Nanobody design against YusO from Janthinobacterium

The site on the putative HTH-type transcriptional regulator YusO posed a problem of mixed chemistry: exposed hydrophobic side chains lay near charges of both signs, across helix, strand and loop. A binder had to cover the former without stranding the latter. All structures and binding outcomes here were predicted computationally, and none was measured in an experiment.

Target sequence, possibly one domain of the protein: MALQNMRVVMRAAQRHSAQIEKQCGVSGAQLWVMQELLERPGLRMGELAGKMSIHQTTASNLVDALVKKSYVRKARDQPDQRVVTLTLTLEGQAVIAGAPQPARGLLPSALSQLDAASLARLNQGLSALLAVIAPDDRQAGMQPFPFTM

Starting nanobody: QVQLQQSGGGLVQAGGSLRLSCAASGRGFTIEEEGWFRQAPGKEREFVGGIDVEEGKATYADSVRGRFTISRDDAKATVYLQMNSLKPEDTAVYYCATLVLIRDGRRRYYRFIWGQGTQVTVSS

This is the structural model for those sequences.
Amino acid sequence: MALQNMRVVMRAAQRHSAQIEKQCGVSGAQLWVMQELLERPGLRMGELAGKMSIHQTTASNLVDALVKKSYVRKARDQPDQRVVTLTLTLEGQAVIAGAPQPARGLLPSALSQLDAASLARLNQGLSALLAVIAPDDRQAGMQPFPFTM
Amino acid sequence: QVQLQQSGGGLVQAGGSLRLSCAASGRGFTIEEEGWFRQAPGKEREFVGGIDVEEGKATYADSVRGRFTISRDDAKATVYLQMNSLKPEDTAVYYCATLVLIRDGRRRYYRFIWGQGTQVTVSS
């Protein structure tokens, strides 16, 4: 049951990410950035990284790719020009308006919809599995899923 | 607050030109980006082009690149869309759109503001 469930979950998430890339021309992780900026225009890089549970350098790389595509712009706060804020461009807003839902990605959205008790049970199961696997890259958890990059 | 007033538009033959204008008025805001969208009957609204106010750099949808040009007159708080070599498929309602930073006391927030729309019809 658990193996079959994991296969179903992963296949659904990969298909959703592929649909995003086909319809929007951006990666799933890039679309997640755009969704966060749609909801909170003017986020700082650290705030964005926190909302996505990723390293700030990873967030910066995703943002820079979107700046190159002209979907995101960086602005400086006028009283403190060392503060850089992030917003969608008009073109970026058009892209995400037509995007497949959920724009954060299937798994991040689904996890946010679980009640606290269900999420806690899932975390206990995942922790047990991680103890058996004993992975040597603990930093992998602060990266987006590989299929959304 | 901020209000957008569009002007221009109308009927033109294929190969012709039109210039659309969008003037911003009001107080308590800073314009960050200005641009244009269009919506043909039965289609979704699509991006036409935008210009970053600080950098002055414009971007365009592939369908209009080389034919349409965005410019600004900072003194009049007005953005223009110069449309050349018009085709029947350019027929649509054109909307200006503006990303503004609103300053209300200590609060700062961004908002997208839309114009009322103007009809452009290109006959064959």

Numbering is sequential along each chain rather than by an antibody scheme. Substitutions were all in the nanobody, and each variant was built on and compared with the working design, the best so far.

The first variant was L99→Y, in CDR3, where leucine had grazed target R73, T87, L88 and L90. Computed binding went down sharply. No reliable complex was predicted, perhaps because the position had no room for an aromatic ring.

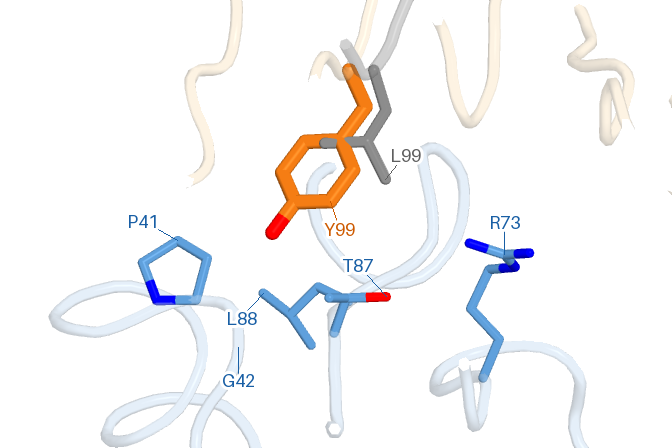
L99→Y with target R73, T87 and L88; close-ups show old side chains in gray, new ones in orange and target residues in blue. These views use one predicted model apiece and draw its polar contacts as dashes; the description keeps to bonds found in a majority of the models.

A97→W replaced a CDR3 alanine that rested against target L90. The predicted loss was large. The variant's placement was uncertain, and the bulky indole probably took up space that L90 needed.

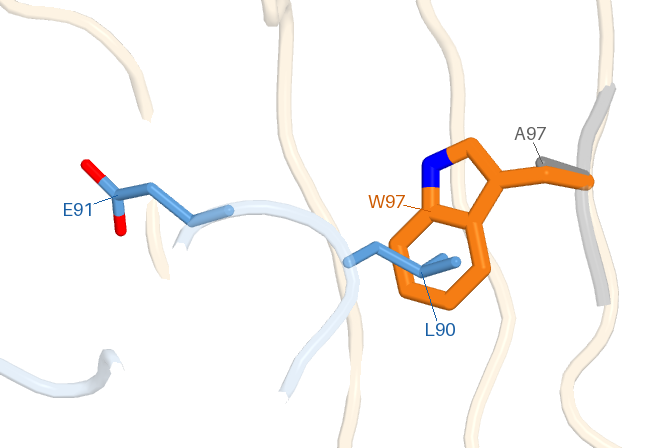
A97→W laid onto the earlier design's pose, with target L90 and E91.

E33→L/T59→Q changed CDR1 and CDR2 together. E33 had lain against target T89 and L90 and hydrogen-bonded to the L90 backbone, while T59 had brushed target S70 and E91. Predicted binding was greatly reduced, with no dependable pose. Leucine could not supply that hydrogen bond, but this variant alone could not apportion the loss.

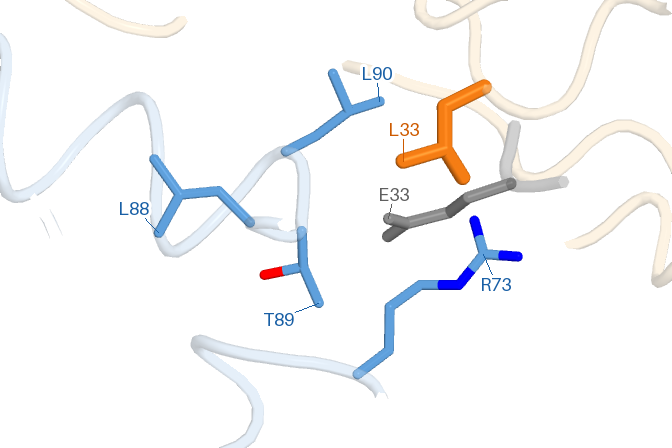
E33→L with target R73, L88, T89 and L90.

R108→T removed a CDR3 arginine that formed a salt bridge with target D77. Computed binding went down. Threonine only skimmed target D77 and Q78, apparently lacking the reach and charge to engage that loop.

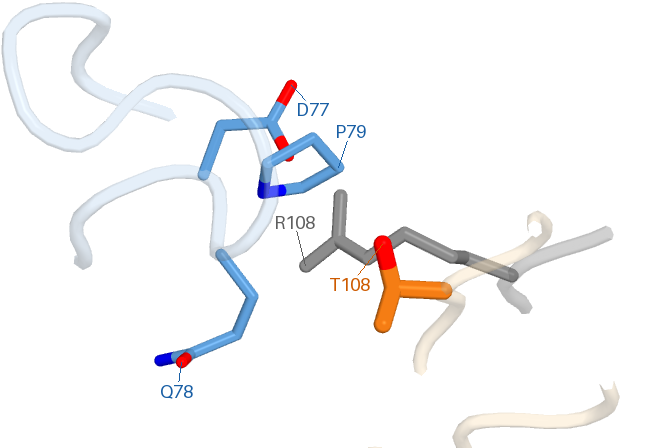
R108→T with target D77, Q78 and P79.

G35→E added a side chain to a CDR1 glycine in slight contact with target L90. This variant was expected to be a much weaker binder. It could not be placed reliably, and a carboxylate crowded against leucine was a plausible cause.

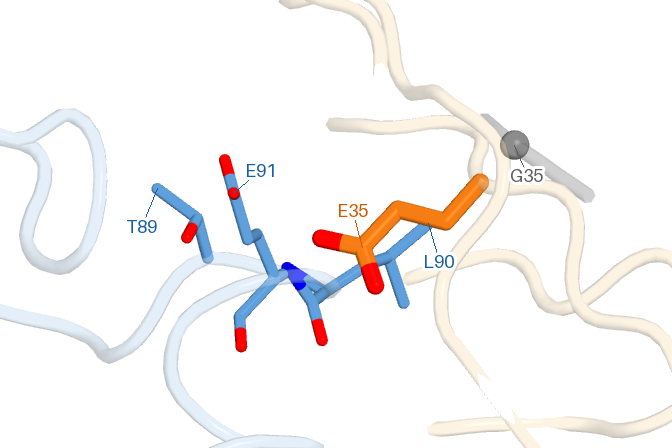
G35→E laid onto the earlier design's pose, with target T89, L90 and E91.

R108→M put a long, neutral side chain in place of the arginine paired with target D77. The result was a predicted loss. Methionine settled against target P79, which seemingly did not compensate for leaving D77 without its salt bridge.

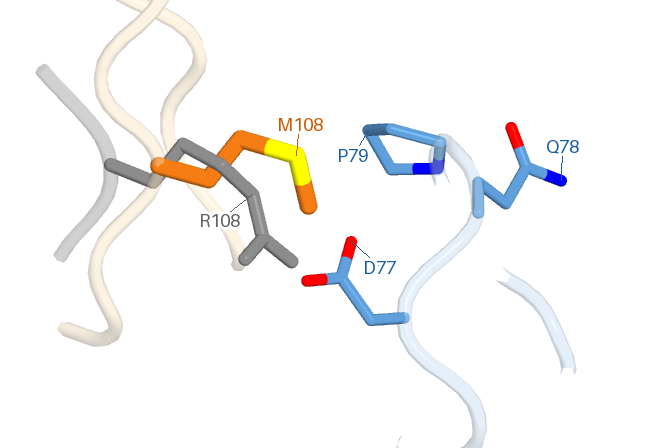
R108→M with target D77, Q78 and P79.

Y110→L replaced a CDR3 tyrosine that lay across target P41, G42 and T87 and hydrogen-bonded to T85. Predicted binding was reduced. Leucine kept only the T87 contact, although nanobody R108 gained one with target P79. The broad ring and its hydroxyl probably both contributed.

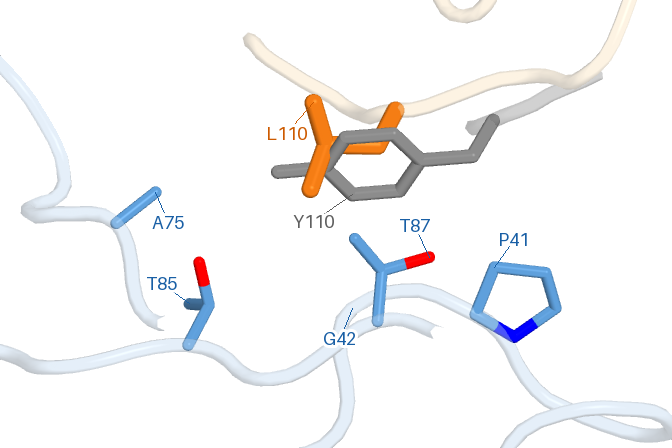
Y110→L with target P41, G42, A75, T85 and T87.

R111→E reversed the charge of a CDR3 residue with no persistent target contact. Computed binding went up, and this variant became the working design. Glutamate made no lasting contact either, so the contacts did not explain the gain.

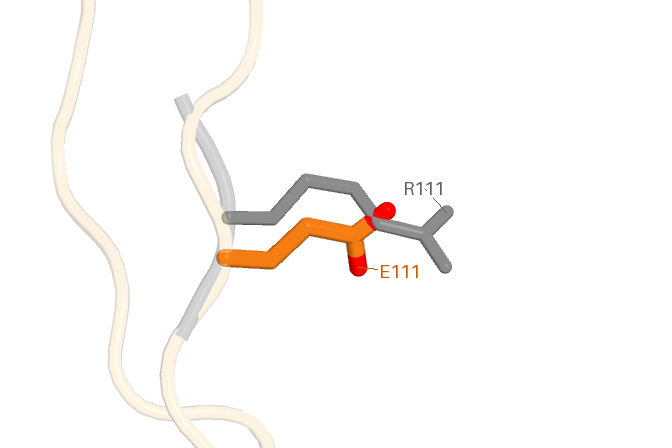
R111→E, with no target residue near enough to draw.

Y110→N/F112→L exchanged two CDR3 aromatics. Y110 had spanned target P41, G42, T85 and T87, and F112 had pressed against target L88, L90 and Q93. The pair was expected to give a weaker binder. N110 retained only P41 and L112 only Q93. Shrinking position 110 had already been unfavorable and might account for this, though the two effects were not separated.

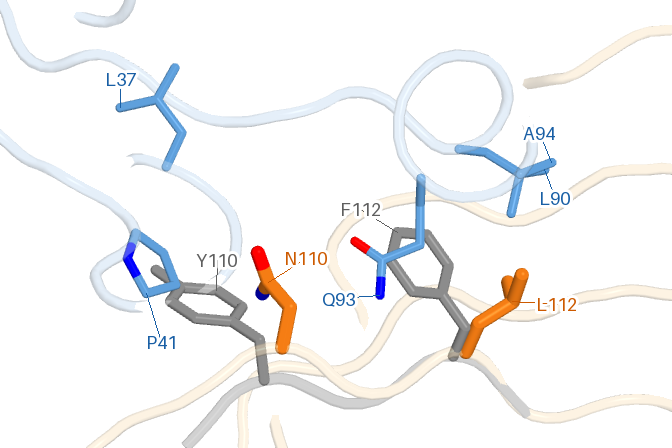
Y110→N/F112→L, with the old binder laid onto the new pose and target L37, P41, L90, Q93 and A94.

E33→L was then made alone, replacing the glutamate that touched target T89 and L90 and bonded to the L90 backbone. Computed binding fell steeply, and no trustworthy pose emerged. This substitution was therefore sufficient for a large predicted loss without T59→Q. Probably the backbone hydrogen bond anchored the nanobody in a way that a hydrophobic side chain could not.

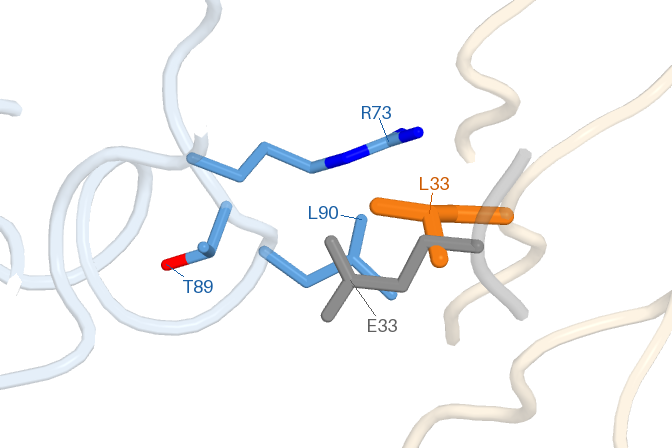
E33→L with target R73, T89 and L90.

E32→K reversed the charge of a CDR1 glutamate that formed a salt bridge with target R73. Predicted binding was improved, and the substitution joined R111→E in the working design. Lysine lay against target D77 and formed a salt bridge with it. Nanobody E33 picked up contact and a salt bridge with target R73, and nanobody L101 met D77. The likely benefit was a new partner for D77 while R73 stayed paired.

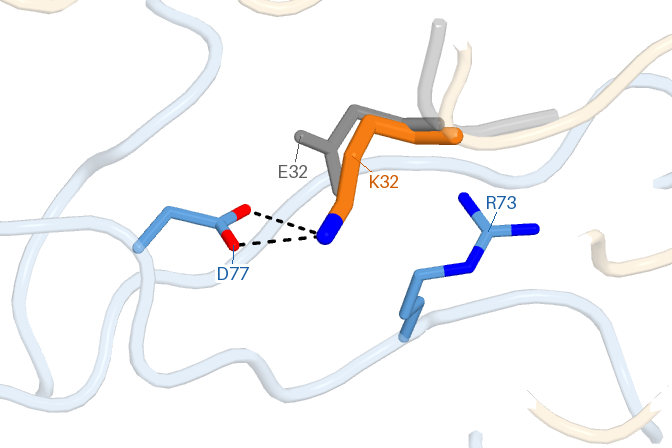
E32→K with target R73 and D77.

K32→H/F112→A replaced the lysine paired with target D77 and the phenylalanine against target L90 and Q93. Computed binding went down. Histidine still touched D77, but a hydrogen bond replaced the salt bridge, and alanine scarcely reached Q93. A backbone hydrogen bond between nanobody R108 and target Q78 also disappeared. Either substitution could have been responsible.

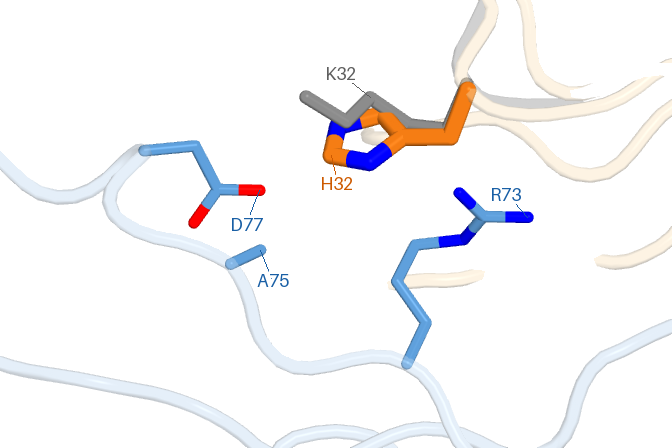
K32→H with target R73, A75 and D77.

E55→T/F112→T changed a CDR2 glutamate without stable target contacts and the phenylalanine lying on target L90 and Q93. There was a predicted gain, and both substitutions entered the working design. T55 stayed clear of the target, while T112 gave up L90 and hydrogen-bonded to Q93. That bond, unavailable to leucine or alanine, might have helped, but neither substitution was tested alone.

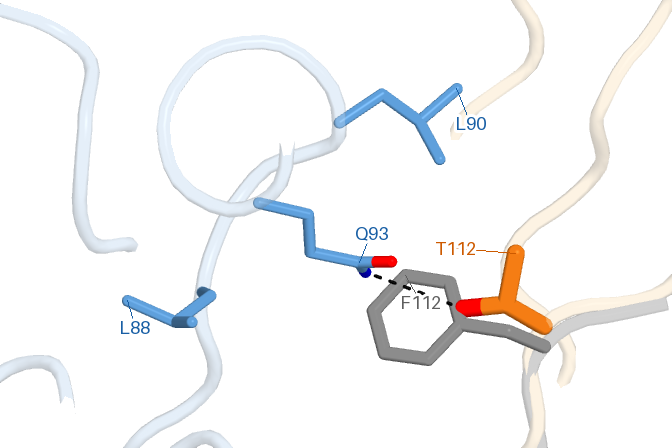
F112→T with target L88, L90 and Q93.

G35→S/L99→F altered two lightly contacting residues, G35 beside target L90 and L99 near target R73, T87, L88 and Q93. A much weaker binder was predicted, with an uncertain pose. As with the earlier substitutions at these positions, added bulk was the likely difficulty, though it could not be assigned to one of them.

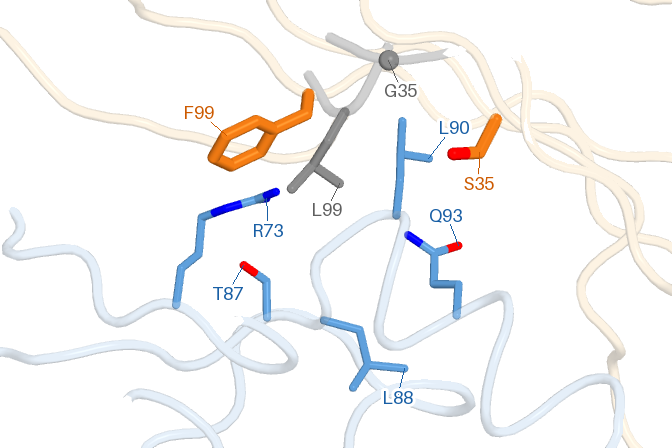
G35→S/L99→F with target R73, T87, L88, L90 and Q93.

Y110→W enlarged a ring that by now touched target P41, G42, D77, T85 and T87 and hydrogen-bonded to D77 and T85. Predicted binding was reduced. Tryptophan kept P41, T87 and the D77 bond and reached A75, but lost G42 and T85. Nanobody K32 lost its contact and salt bridge with D77, and nanobody E54 no longer sat near that like charge. With smaller residues also disfavored, tyrosine's particular shape and hydroxyl seemed to suit this surface.

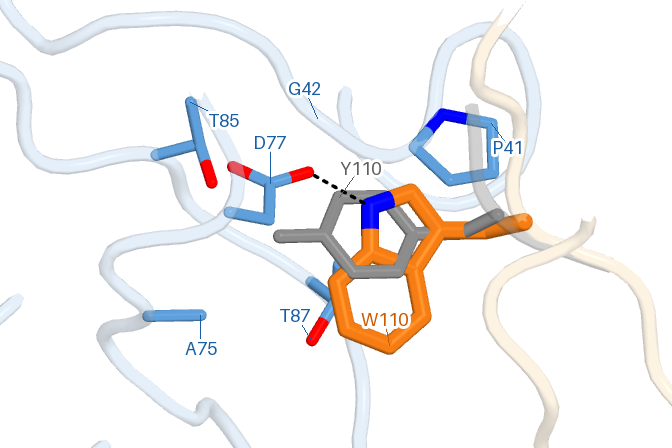
Y110→W with target P41, G42, A75, D77, T85 and T87.

E54→Q neutralized a CDR2 glutamate close to the like charge of target D77. Computed binding was essentially unchanged, and the working design kept E54. Glutamine made no consistent target contact, suggesting that any repulsion had cost little.

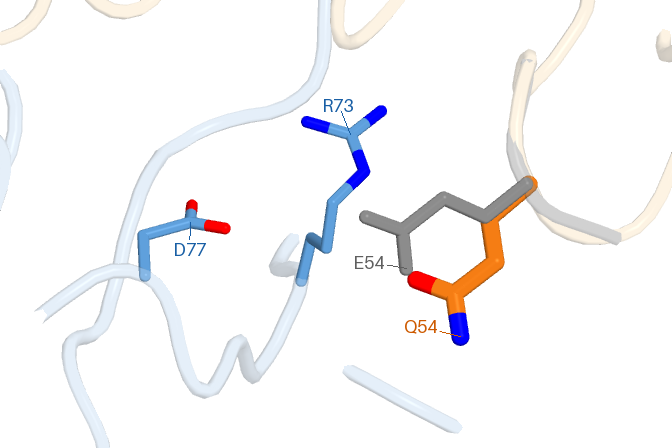
E54→Q with target R73 and D77.

L101→V/R108→I changed two CDR3 residues. L101 had rested on target D77, while R108 now hydrogen-bonded to the D77 backbone and lay along target Q78 and P79. Predicted binding stayed about level, and neither substitution was kept. V101 still touched D77, I108 still met Q78 and P79, and nanobody R103 took up a bond to the D77 backbone. Arginine may have mattered less than before because K32 had come to supply the salt bridge, although the paired change left this uncertain.

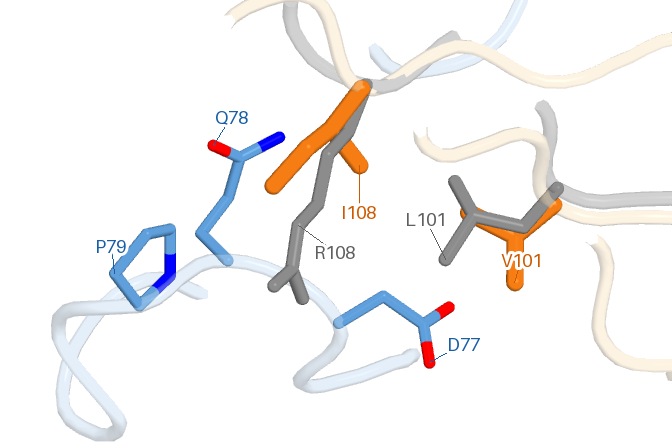
L101→V/R108→I with target D77, Q78 and P79.

The best design overall carried E32→K/E55→T/R111→E/F112→T. It was expected to be a much stronger binder than the starting nanobody, and its interface was predicted with confidence.

Final nanobody: QVQLQQSGGGLVQAGGSLRLSCAASGRGFTIKEEGWFRQAPGKEREFVGGIDVETGKATYADSVRGRFTISRDDAKATVYLQMNSLKPEDTAVYYCATLVLIRDGRRRYYETIWGQGTQVTVSS

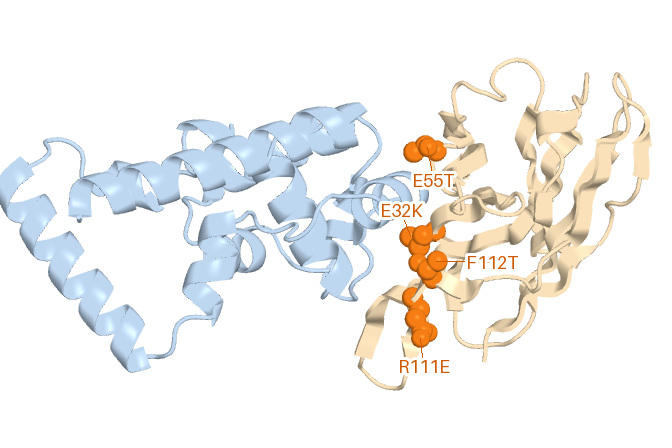
The whole final complex, with the target in pale blue, the nanobody in pale orange and side chains that differ from the start as orange spheres.

The predictions favored a close fit around target L90. Nanobody F37 and F47, both untested, lay against it, as did a small alanine at 97, while glutamate at 33 bonded to its backbone. Glycine at 35 and leucine at 99 were preferred to every larger alternative tried. Tyrosine was favored at 110, covering target P41, G42 and T87 and bonding to D77 and T85.

The predictions also favored a positive partner for target D77, first R108 and later K32, while nanobody D52 paired with target R73. Threonine at 112, bonding to target Q93, and at 55 was favored as a pair, and glutamate at 111 for reasons the contacts did not reveal. The changes to avoid, by these computations, were added bulk at 35, 97 or 99, a hydrophobic replacement for E33, reshaping Y110, and leaving D77 without a positive charge nearby.